Designing a minibinder against an acyl carrier protein

An exposed phenylalanine, flanked by glutamates on a helix, marks the binding site on the target, an acyl carrier protein from Streptomycetaceae. The binder is a helical protein of 94 residues.

Target sequence: MYETLVDILTGRFQVRPELVTPETTPPALGLDSLFVVELSFVLEEEAGLKIGFDELAEADSVAGIARLMQDERDRRDRQDRRDQRDRQDESV

Starting binder: SFPEEVMAYIQELVEETKRRGLSQGEAVRFLLSKAKENREEFEAFIPDAKRRAYAHFRETSGDPDRVEWLKEKVEKLDFEDFMKFFFAIVLGQQ

All structures and effects described here are predictions from a structural model, plausible but untested by experiment. Each step makes one replacement in the parent sequence, the best binder so far, and only an improvement is carried forward.

Q: Binder Arg66, in helix 4, forms salt bridges with target Asp32 and Glu38 and rests against Leu34. What does Arg66Tyr do?

A: It is predicted to impair binding. The tyrosine hydrogen bonds to target Glu38, but the salt bridges go and the binder shifts on the target. A neutral ring probably cannot stand in for a positive charge beside these acids.

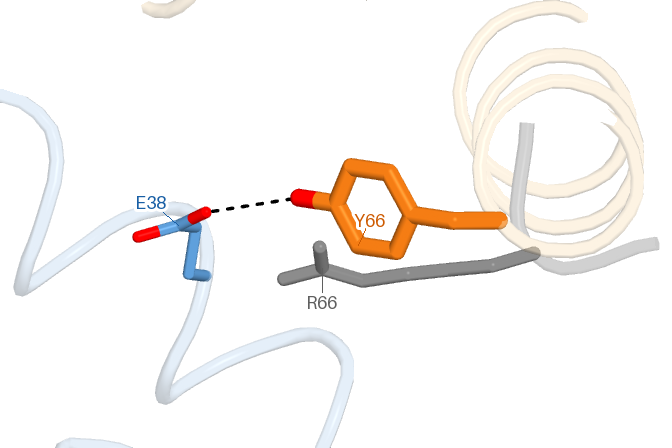
Arg66Tyr near target Glu38, with the old binder laid onto the new pose, the old side chain gray, the new one orange and the target blue. Throughout, dashed lines are the polar contacts of just the one model drawn; a bond that most other predictions lack is treated as absent in the text.

Q: Binder Val28, in helix 2, lies against target Asp54. How does Val28Ile fare?

A: Predicted binding is about the same. Isoleucine keeps that contact, and binder Arg29 gains a salt bridge to target Glu58, among other shifts. The extra carbon seems to fit without offering a net benefit.

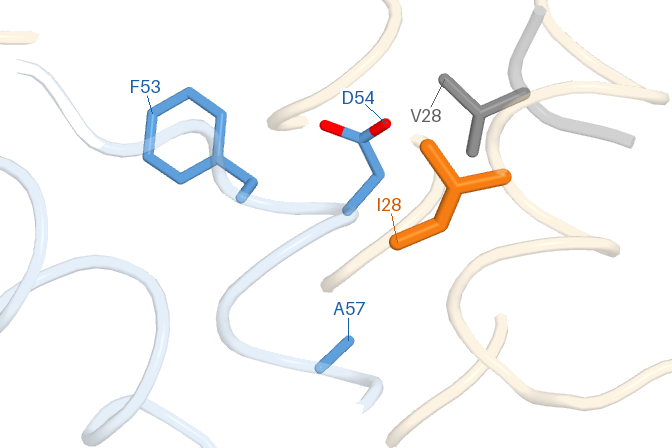
Val28Ile with target Phe53, Asp54 and Ala57.

Q: Binder Leu70, in helix 4, sits against target Glu38 and Phe41. What follows from Leu70Val?

A: The replacement is predicted to impair binding. Valine only grazes target Val37, Glu38 and Phe41, so it is probably too short to fill the space that leucine occupies.

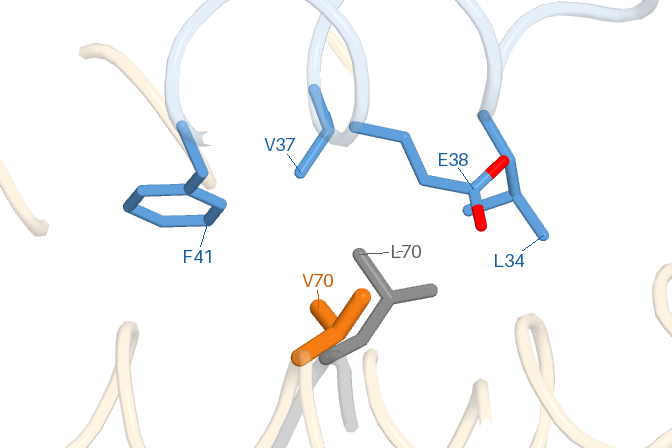
Leu70Val with target Leu34, Val37, Glu38 and Phe41.

Q: Binder Leu77, in the loop after helix 4, also touches target Phe41. What about Leu77Val?

A: Binding is predicted to hold steady. Valine still reaches target Phe41, which suggests that a shorter hydrophobic side chain suffices here. The parent sequence keeps leucine.

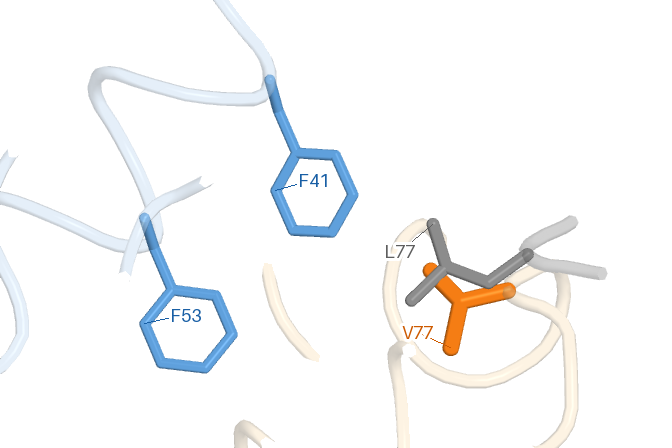
Leu77Val with target Phe41 and Phe53.

Q: Binder Trp69, in helix 4, spreads over target Arg12, Glu38, Phe41 and Val42. What happens with Trp69Glu?

A: This is predicted to impair binding. Glutamate finds no lasting contact, and binder Arg66 loses its hold on target Asp32 and Leu34. The likely cost is the loss of a broad packing surface, perhaps compounded by a negative charge near the target's glutamates.

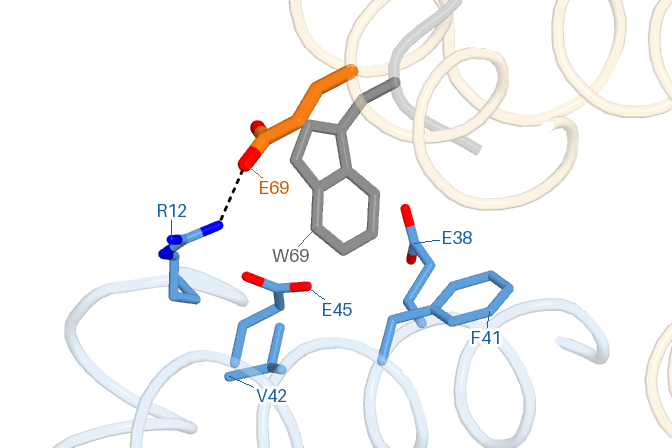
Trp69Glu with target Arg12, Glu38, Phe41, Val42 and Glu45.

Q: Binder Arg66 pairs with target Asp32 and Glu38 and touches Leu34. What is the effect of Arg66Gly?

A: Impaired binding is predicted. Glycine makes no stable contact, and binder Trp69 trades target Arg12 and Glu38 for Glu45. As with tyrosine, the missing salt bridges are a likely cause, and glycine may also loosen the helix.

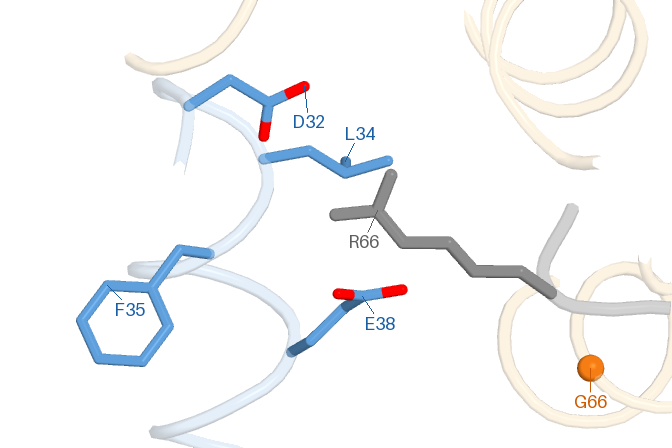
Arg66Gly with target Asp32, Leu34, Phe35 and Glu38.

Q: Binder Ser23, in the loop before helix 2, just brushes target Glu58. How does Ser23Asn compare?

A: It is predicted to leave binding much as it was. Asparagine also only skims target Glu58. The backbone hydrogen bond from binder Gly25 to that glutamate disappears, at no evident net cost.

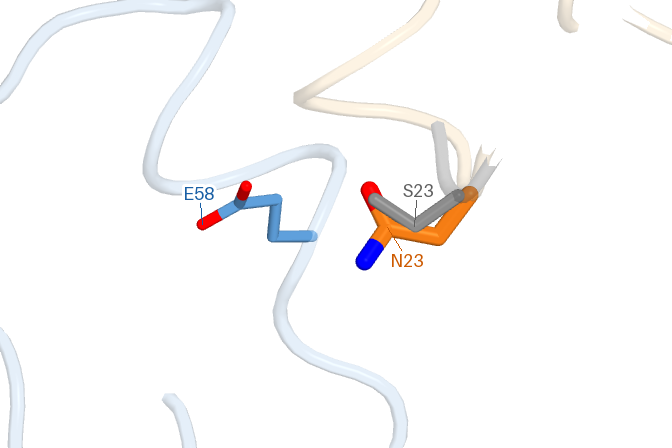
Ser23Asn near target Glu58, with the old binder laid onto the new pose.

Q: Binder Ala88, in helix 5, has no consistent contact with the target. What does Ala88Val do?

A: It is predicted to improve binding, and Val88 joins the parent sequence. Valine reaches target Phe53, and binder Leu77 now meets that ring too. The added methyl groups probably help bury this hydrophobic surface.

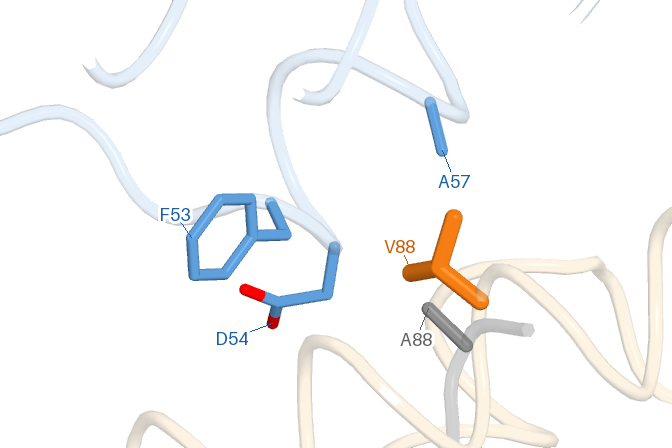
Ala88Val with target Phe53, Asp54 and Ala57.

Q: Binder Phe85, in helix 5, presses against target Val37 and Phe53. How does Phe85Ile fare?

A: This replacement is predicted to impair binding severely. Isoleucine touches target Val37, Phe41 and Phe53, but binder Val88 parts from target Phe53, binder Trp69 from target Arg12, and binder Asp81 from its salt bridge with target Lys50. Isoleucine branches close to the backbone, a shape that may unsettle the surrounding fit.

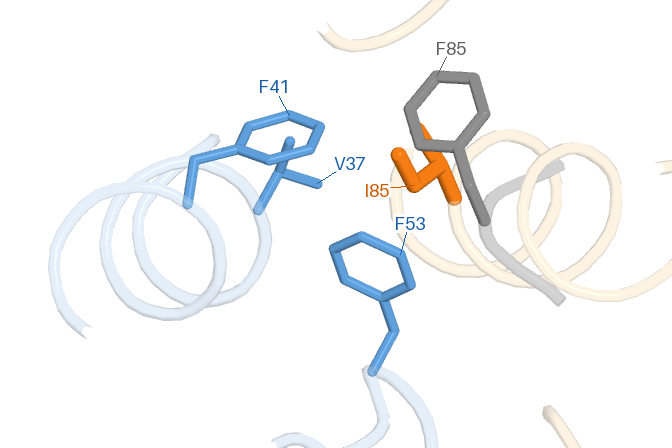
Phe85Ile with target Val37, Phe41 and Phe53.

Q: Binder Leu77 now contacts both Phe41 and Phe53 of the target. What follows from Leu77Phe?

A: Predicted binding is greatly impaired. The new ring touches the same partners, but binder Thr60, Trp69 and Val74 lose contact with target Leu34, Arg12 and Phe41, respectively. Since the smaller valine is tolerated in the earlier parent sequence, excess bulk is the likely problem.

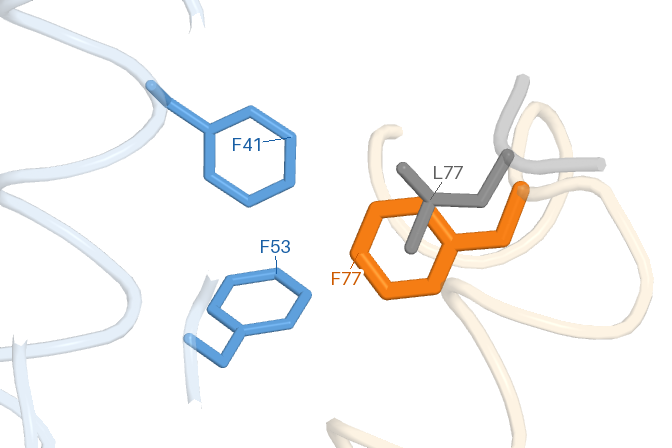
Leu77Phe with target Phe41 and Phe53.

Q: In the current parent sequence, binder Ser23 hydrogen bonds to target Glu58. What happens with Ser23Lys?

A: Little change in binding is predicted. Despite its positive charge, lysine settles on no target residue. Taken with the asparagine result, this suggests that the side chain here contributes little.

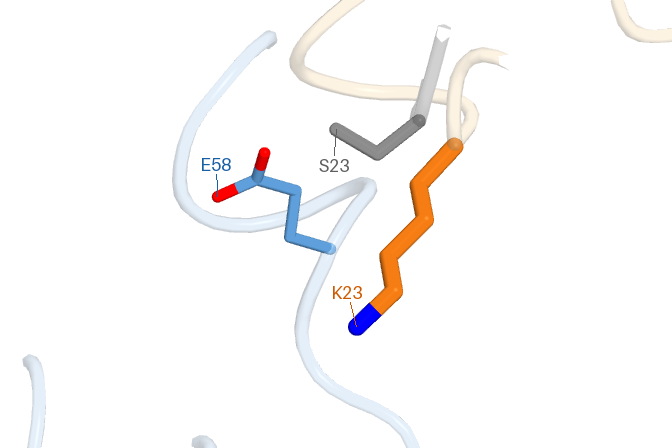
Ser23Lys with target Glu58.

Q: Binder Phe85 lies against target Val37 and Phe53. What is the effect of Phe85Met?

A: Binding is predicted to improve, so Met85 is carried forward. Methionine keeps both partners, and its flexible, unbranched chain may fit them more comfortably than a rigid ring or isoleucine does. Elsewhere, binder Trp69 leaves target Arg12 and hydrogen bonds to target Glu45, while binder Arg66 comes close to the like charge of target Arg12.

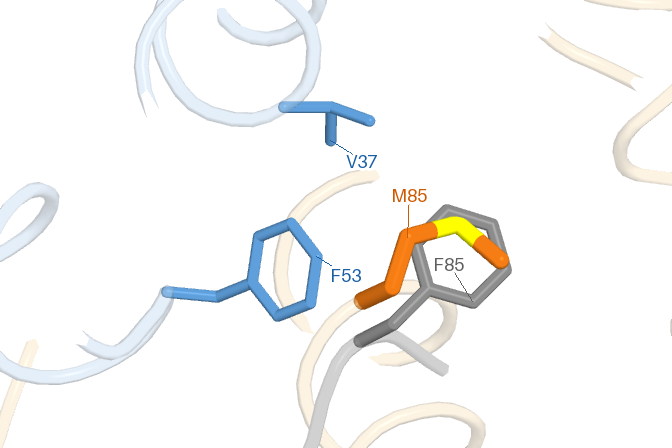
Phe85Met with target Val37 and Phe53.

Q: Binder Gln24, at the start of helix 2, touches target Ala57. How does Gln24Pro compare?

A: It is predicted to improve binding, and Pro24 enters the parent sequence. Proline touches the same alanine, and binder Arg66 no longer sits close to target Arg12. The local contacts do not explain the gain, but proline often suits the first turn of a helix and may steady this one.

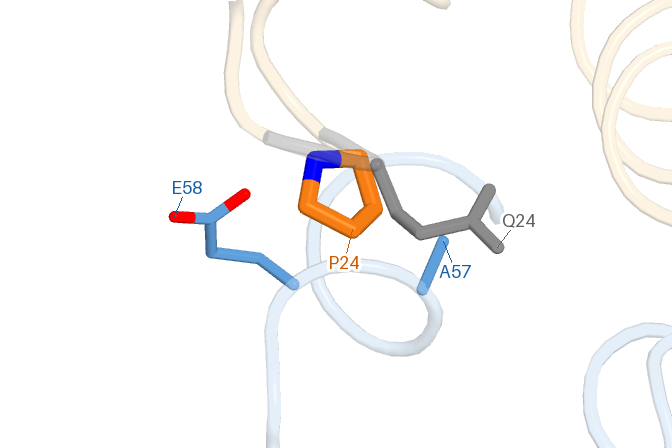
Gln24Pro with target Ala57 and Glu58.

Q: Binder Lys73, in helix 4, lies along target Phe41 and forms a salt bridge with Glu45. What does Lys73Arg do?

A: Predicted binding stays about level, and lysine remains. Arginine preserves both interactions, while binder Trp69 regains target Arg12 and Glu38 but loses its hydrogen bond to Glu45. Either long, positive side chain appears to serve.

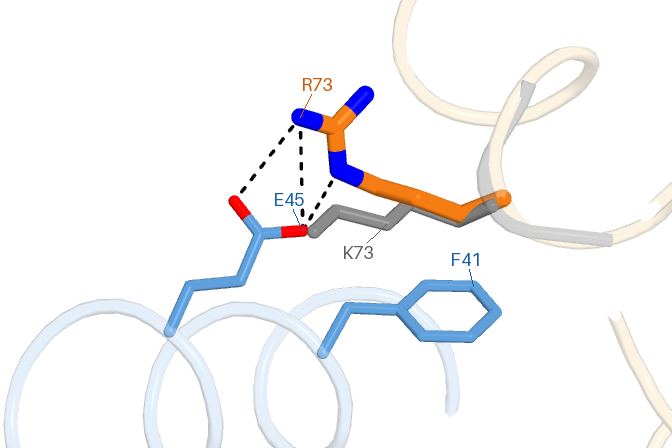
Lys73Arg with target Phe41 and Glu45.

Q: Binder Lys84, in helix 5, rests on target Phe53 and Asp54, forming a salt bridge with the latter. What about Lys84Asn?

A: This is predicted to leave binding essentially unchanged, so it is not kept. Asparagine touches both residues and hydrogen bonds to the side chain and backbone of target Asp54, which may offset the lost salt bridge.

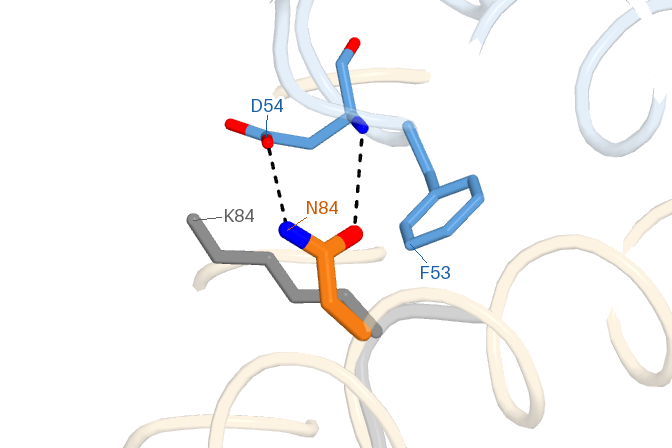
Lys84Asn with target Phe53 and Asp54.

Q: Binder Gly25, in helix 2, hydrogen bonds through its backbone to target Glu58. How does Gly25Ala fare?

A: It is predicted to impair binding. Alanine touches target Glu58 without the hydrogen bond, binder Arg29 loses its packing against target Asp54, and binder Val88 leaves target Ser33. Because Ser23Asn loses the same hydrogen bond with little effect, crowding by the new methyl group may matter more than the bond itself.

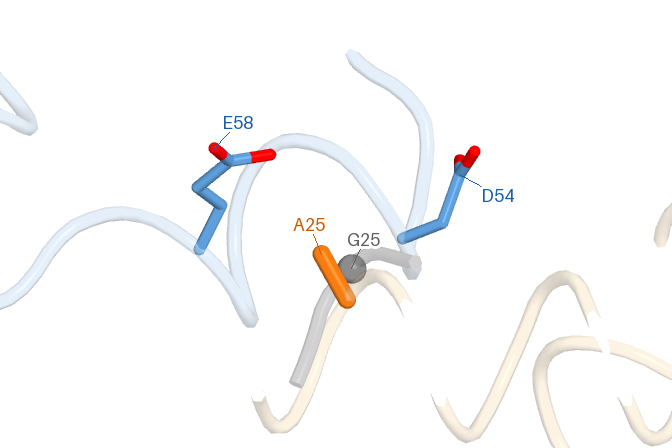
Gly25Ala with target Asp54 and Glu58.

The best design of the series carries Gln24Pro, Phe85Met and Ala88Val. It is predicted to bind far better than the starting binder, and its interface is modelled with confidence.

Final binder: SFPEEVMAYIQELVEETKRRGLSPGEAVRFLLSKAKENREEFEAFIPDAKRRAYAHFRETSGDPDRVEWLKEKVEKLDFEDFMKMFFVIVLGQQ

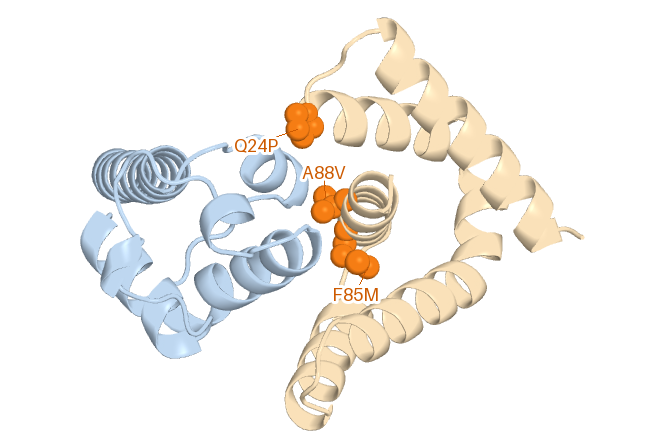
The final complex, with the target pale blue, the binder pale orange and the side chains that differ from the start as orange spheres.

For this target, the predictions favor well-fitted hydrophobic side chains bordered by positive charges. Binder helix 4 covers target Phe41, with a broad ring at position 69 and the reach of leucine at 70. Binder position 66 favors arginine facing target Glu38, while 73 takes lysine or arginine facing target Glu45. Around target Phe53, the favored binder residues are methionine at 85, valine at 88 and a modest aliphatic side chain at 77. Near target Ala57 and Glu58, binder helix 2 does best beginning with Pro24 and Gly25. Binder positions 23, 28 and 84 tolerate the replacements tried.

The predictions argue against removing the binder's charge at 66, putting an acid at 69, shortening 70, or placing an aromatic ring at 77, isoleucine at 85 or even a methyl group at 25.